A surface crowded with charged side chains poses an awkward chemical problem: each charge that a binder covers gives up water and needs a polar partner in return. The site considered here, on the bacterial large ribosomal subunit protein bL9, mixes acidic and basic residues with scattered nonpolar ones across helices, strands and loops. The binder is a nanobody of 125 residues. All structures and binding outcomes described here come from structure prediction, and none has been measured.

Target sequence: MKVILIKDVKSFGKAGELVNAKTGYARNFLIPNGLAKEATKENLEIWEKEQAELKRIEAENIKNAKELKETLEKLEVVIKTKTGNGDKLFGSITSQDISDALKKQHKIEIDKRKIELKENIKSLCTLTVPVRVYPEIVATVKVSIEKE

Starting nanobody: QVQLVESGGGSVQAGGSLRLSCAASGRTFRLLAMAWFRQAPGKERENVAVITSLGGSTYYAESVKGRFTISRDNAKNTVYLQMNSLKPEDTAVYYCAATLRRLSGLIDELDVHYWGQGTQVTVSS

Residues are numbered sequentially along each chain, not by an antibody convention. In the starting model, the nanobody's CDR1 lies against the target helix bearing E50, CDR2 meets the target loop around D8, and CDR3 spans target residues from K14 to P135. Every substitution is in the nanobody, and each round is compared with the best design so far.

## Round 1: positions 101 and 110

R101Y and L110I, both in CDR3, are together predicted to diminish binding sharply. R101 forms a salt bridge with the target's E58 and rests on P135, while L110 leans on the target's K114. Tyrosine removes the charge and isoleucine moves a branch toward the backbone, but the variant has no reliable placement from which to judge either effect.

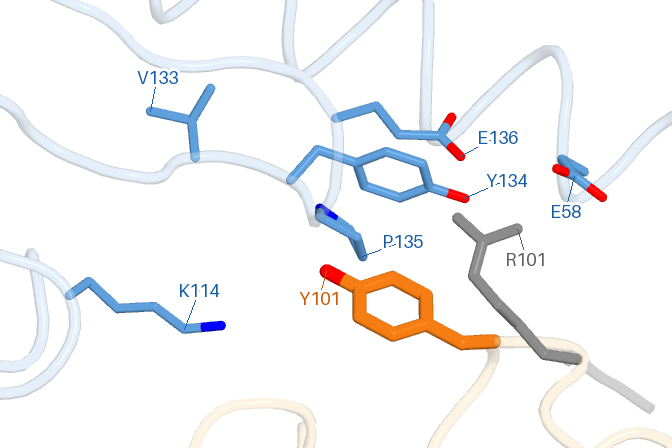
R101Y near the target's E58, Y134 and P135, with the old side chain gray, the new one orange and target residues blue. The close-ups each come from a single predicted structure, whose polar contacts are dashed; a bond that most other predictions lack is treated as absent in the text.

## Round 2: positions 56, 104 and 112

With G56A in CDR2 and S104N and V112N in CDR3, predicted binding falls steeply. G56 only grazes the target's I6 and K7, S104 grazes D8 and K14, and V112 has no lasting partner. Such light contacts do not explain why the modelled complex becomes uncertain.

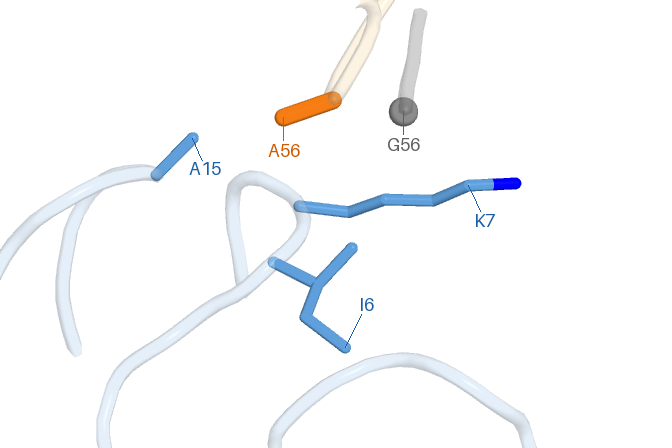
G56A beside the target's I6, K7 and A15.

## Round 3: positions 33 and 101

Pairing A33V in CDR1 with R101Y is predicted to diminish binding greatly. A33 makes no consistent contact with the target, so the evident chemical change is removal of the charge facing the target's E58. Without a dependable pose, however, neither substitution can be singled out.

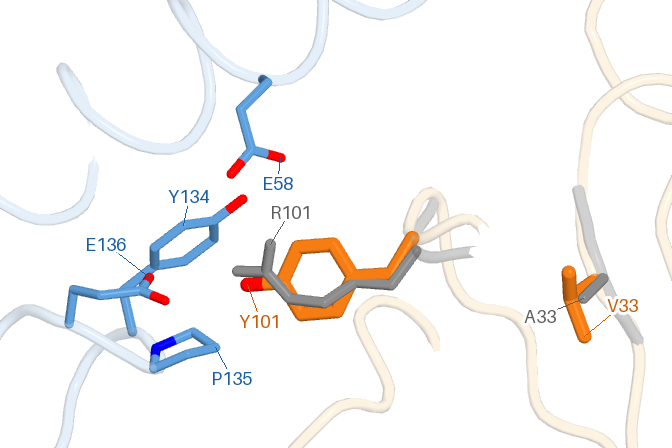
R101Y and A33V, with the variant laid onto the earlier design's pose, and the target's E58, Y134, P135 and E136.

## Round 4: positions 30 and 102

R30K in CDR1 and R102F in CDR3 bring a large predicted loss of binding and leave the docking unresolved. Lysine could in principle preserve R30's salt bridge to the target's E50. R102 lies against the target's K14 and hydrogen-bonds to Q51 and the G16 backbone, polar work that a phenyl ring cannot take over.

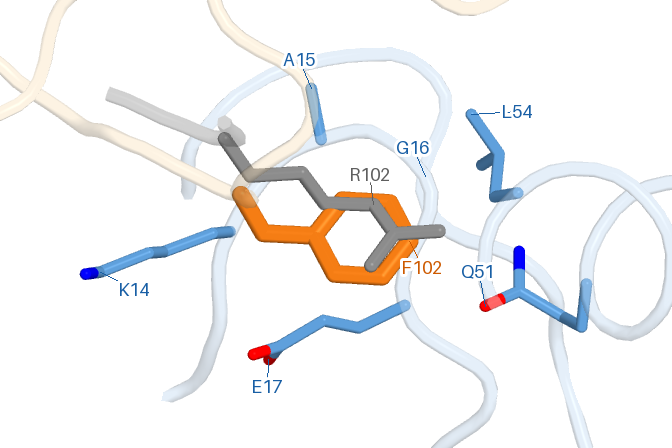
R102F among the target's K14, G16, E17 and Q51.

## Round 5: positions 31, 103 and 110

L31V in CDR1, with L103V and L110F in CDR3, is predicted to diminish binding severely. L31 nestles against E50, E53 and L54 of the target helix, which the shorter valine may fail to reach. L103 only brushes the target's D8 and K14, and L110 rests on K114. No trustworthy complex emerges to separate these changes.

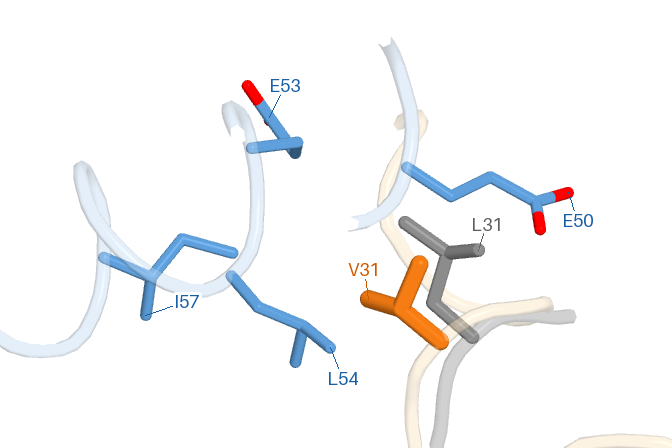
L31V facing the target's E50, E53, L54 and I57.

## Round 6: positions 102 and 110

Introducing R102Y and L110W is expected to diminish binding markedly, and again no arrangement is convincing. Tyrosine offers a hydroxyl, but probably cannot bridge the target's G16 backbone and Q51 as a flexible arginine does. Tryptophan also adds considerable bulk beside the target's K114.

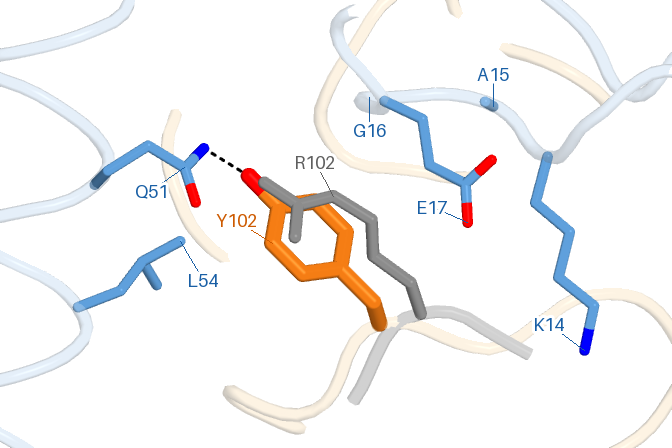
R102Y with the target's K14, G16, E17 and Q51.

## Round 7: positions 102 and 113

For R102A and H113F, both in CDR3, the prediction is much weaker binding, with no settled pose. Alanine removes the side-chain hydrogen bonds at 102. The nanobody's H113 both contacts and hydrogen-bonds to the target's Y134, and phenylalanine keeps a ring but lacks the polar nitrogens. Either loss could matter.

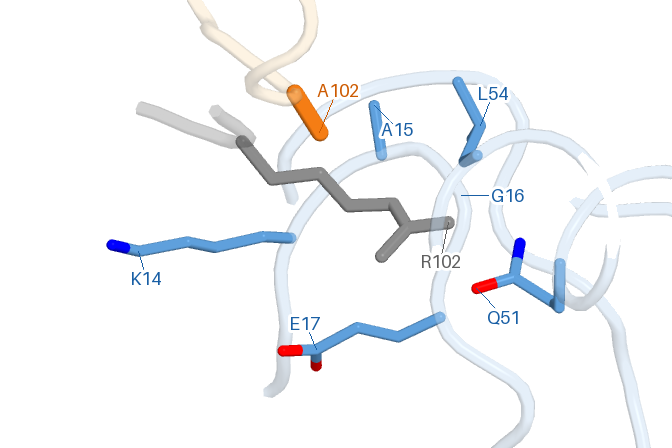
R102A opposite the target's K14, G16 and Q51.

## Round 8: positions 57 and 112

S57K in CDR2 and V112W in CDR3 are predicted to diminish binding substantially. S57 sits against the target's D8 and hydrogen-bonds to its backbone. Lysine might seem suited to an aspartate, but it may be too long for this close approach. The uncertain model leaves open the effect of tryptophan at 112, previously without a steady contact.

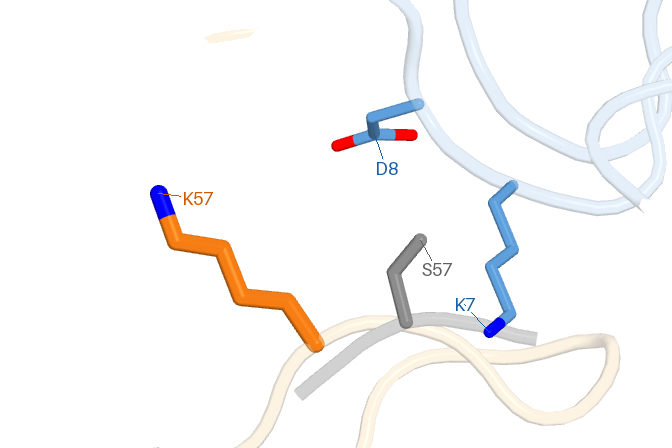
S57K next to the target's K7 and D8.

## Round 9: positions 52, 101 and 114

Combining T52R in CDR2 with R101H and Y114G in CDR3 cuts predicted binding drastically, leaving no credible docking. T52 skims the target's D8 and A15, and Y114 skims I57 and N61. Arginine may crowd the first site and glycine may loosen the loop, while histidine at 101 is probably too short to reach the target's E58.

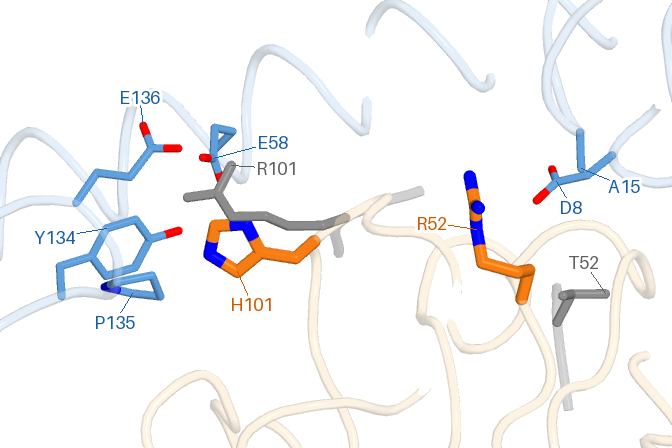
R101H and T52R with the target's D8, A15, E58 and P135.

## Round 10: positions 104 and 110

S104G and L110R are predicted to leave binding essentially unchanged, and the starting design is retained. Glycine keeps serine's faint contact with the target's D8 and K14. Arginine exchanges leucine's packing on the target's K114 for glancing contacts with R113, K114, E116 and P135, suggesting that this packing is dispensable.

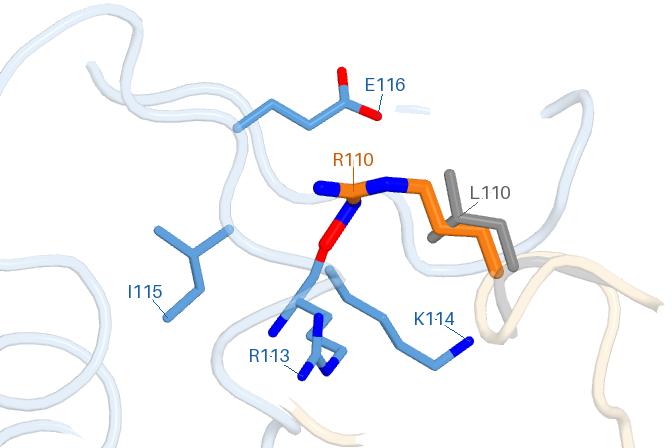
L110R near the target's R113, K114 and E116.

## Round 11: positions 54, 101 and 103

L54Y in CDR2, together with R101Y and L103F, is predicted to boost binding, and this becomes the best design so far. The nanobody's L54 had no stable partner, whereas Y54 lies on the target's I6, A15 and G16 and hydrogen-bonds to E50 and Q51. The nanobody's G55 also gains a backbone-to-backbone hydrogen bond with I6, and S104 a hydrogen bond with D8.

Y101 keeps the contact with the target's P135 but loses the salt bridge, and F103 merely brushes D8. The contacts point to Y54 as the likeliest contributor, although it is not isolated. R101Y, present in two losing variants, is evidently acceptable in this company.

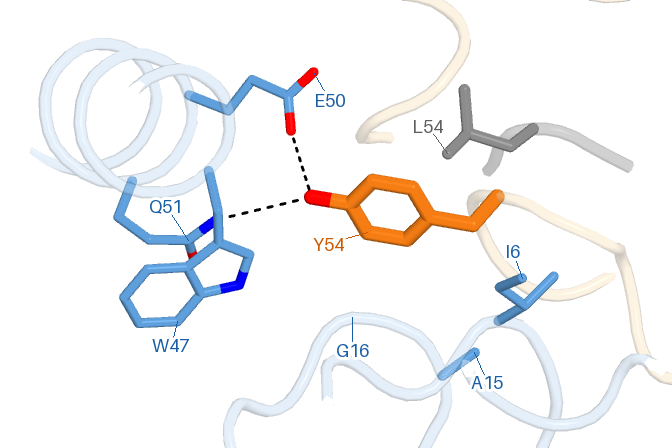
L54Y among the target's I6, A15, G16, E50 and Q51.

## Round 12: positions 31 and 114

On this new background, L31H and Y114T are predicted to diminish binding heavily. L31 rests on the target's E50 and L54, where a flat, polar histidine may fit less well than leucine. Threonine removes a ring lying lightly against the target's I57 and N61. The variant's placement is too doubtful to apportion the loss.

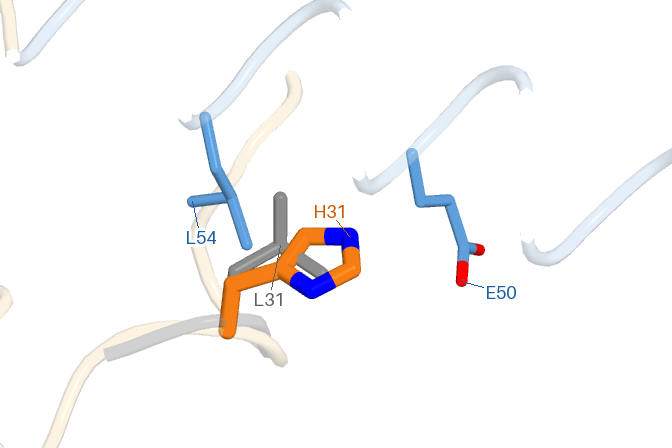
L31H facing the target's E50 and L54.

## Round 13: positions 31 and 100

A large drop in predicted binding follows L31W and the CDR3 substitution L100V, and no firm pose remains. Both leucines lie on the target helix, L31 on E50 and L54, and L100 on I57. Enlarging one and shortening the other plausibly disturbs the fit along it.

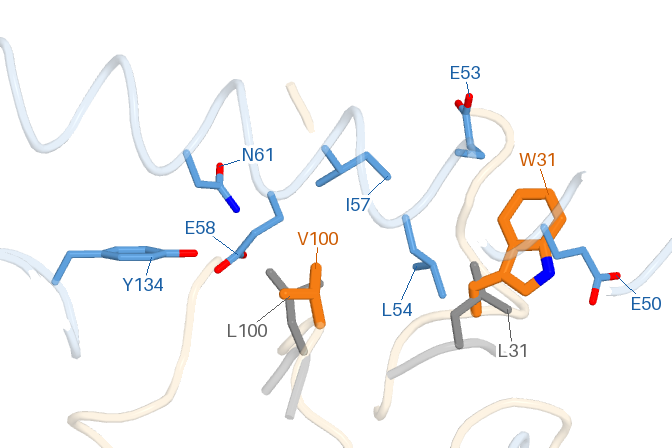
L31W and L100V along the target's E50, L54, I57 and E58.

## Round 14: positions 31, 54 and 59

L31W, Y54F and the CDR2 substitution Y59S are predicted to diminish binding considerably. The nanobody shifts, with W31 touching the target's G16, E50, Q51 and L54 and hydrogen-bonding to E50. F54 retains the target's A15 and G16 but loses I6 and the hydrogen bonds to E50 and Q51. S59 lacks Y59's bond to the target's D8, and the G55 backbone bond to I6 disappears. Tryptophan's added contacts apparently cannot compensate for a weakened CDR2 network.

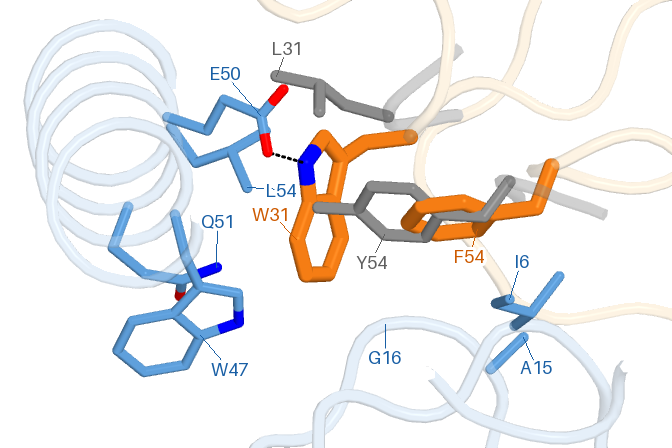
Y54F and L31W with the target's I6, G16, E50, Q51 and L54.

## Round 15: positions 30, 54 and 113

With R30S, Y54L and H113Y, binding is expected to weaken greatly. Serine gives up the salt bridge to the target's E50, and leucine cannot supply Y54's hydrogen bonds to E50 and Q51. Tyrosine also enlarges the residue facing the target's Y134. Losing both polar links to E50 is a plausible cause, though no reliable structure supports it.

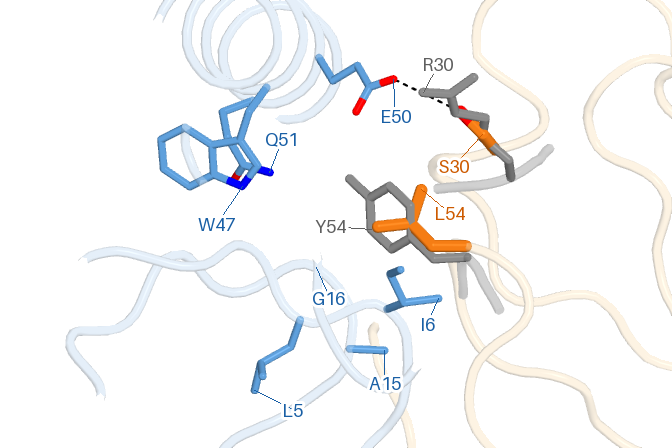
Y54L and R30S near the target's I6, G16, E50 and Q51.

## Round 16: positions 33 and 111

A33V and the CDR3 substitution D111Y are predicted to boost binding, and both are carried forward. The nanobody's D111 scarcely reached the target's P135, whereas Y111 packs against it, as aromatic rings often do with proline. Y101 now rests on and hydrogen-bonds to the target's E58.

These gains seem to outweigh the loss of nanobody T28's helix contacts and of the salt bridge from framework R45 to the target's own D111. V33 still makes no steady contact, so any contribution from it is probably indirect.

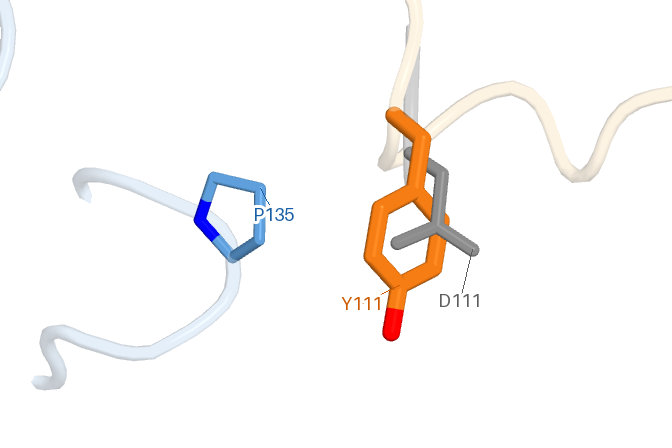
D111Y beside the target's P135.

## Round 17: positions 30 and 110

Adding R30H and L110I is predicted to boost binding, giving a new best design so far. R30 paired with the target's E50 but also lay near its positively charged K37. H30 keeps a hydrogen bond to E50 and presumably relieves that repulsion. I110 packs against the target's R132, which leucine only grazed, and Y111 gains a hydrogen bond to E136. L110I also appeared in the losing variant of round 1, so its context seems to matter.

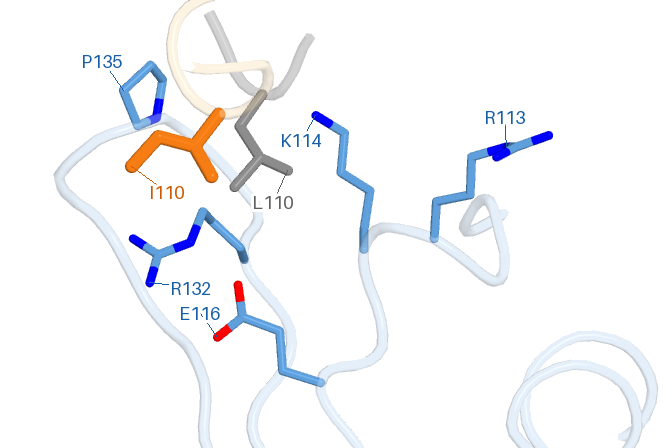
L110I near the target's K114, R132 and P135.

## Round 18: positions 101 and 110

Y101G and I110G are predicted to diminish binding strongly, and neither is kept. G101 loses tyrosine's hold on the target's E58 and P135. G110 loses the target's R132 and only skims P135, while Y111's bond to E136 disappears. Two glycines remove packing surface and probably make CDR3 more flexible.

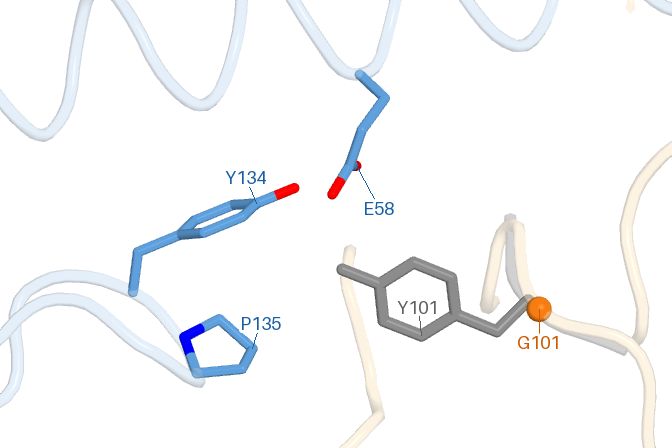
Y101G opposite the target's E58, Y134 and P135.

## What the site asks of a binder

The best design overall comes from round 17 and carries R30H, A33V, L54Y, R101Y, L103F, L110I and D111Y. It is predicted to bind far better than the starting nanobody, with a confidently modelled interface.

Final nanobody: QVQLVESGGGSVQAGGSLRLSCAASGRTFHLLVMAWFRQAPGKERENVAVITSYGGSTYYAESVKGRFTISRDNAKNTVYLQMNSLKPEDTAVYYCAATLYRFSGLIDEIYVHYWGQGTQVTVSS

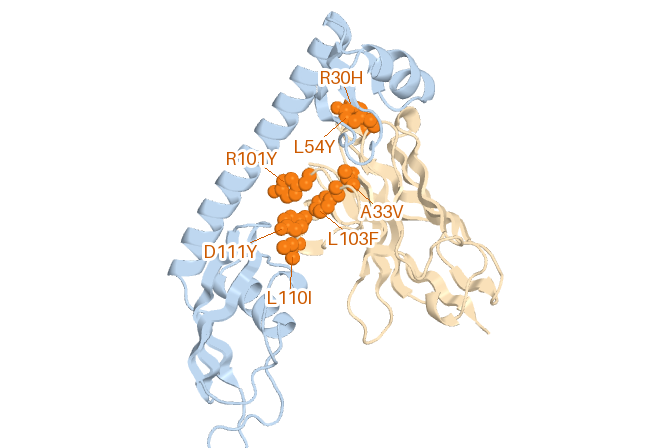
The whole final complex, with the target pale blue, the nanobody pale orange and side chains that differ from the start as orange spheres.

The predictions favor side chains that combine packing with hydrogen bonding. Tyrosine at nanobody position 54 covers the target's I6 and G16 while bonding to E50. Tyrosines at 101 and 111 both rest on the target's P135 and bond to E58 and E136, respectively.

Around these, the models favor histidine at 30 for the target's E50, leucine at 31 against the helix, and isoleucine at 110 against R132. The nanobody's G55 pairs with the target's I6 backbone, while S57, Y59 and S104 surround D8 with hydrogen bonds. Arginine at 102 reaches the target's G16 and Q51, and histidine at 113 meets Y134.

The predictions disfavor replacing the nanobody's L31, R102 or H113, removing the hydroxyl at 54, and reducing 101 and 110 to glycine. These cautions rest on combined substitutions, so none is established for a single position. Despite its many charges, the site appears to favor well-placed neutral hydrogen bonds backed by close packing.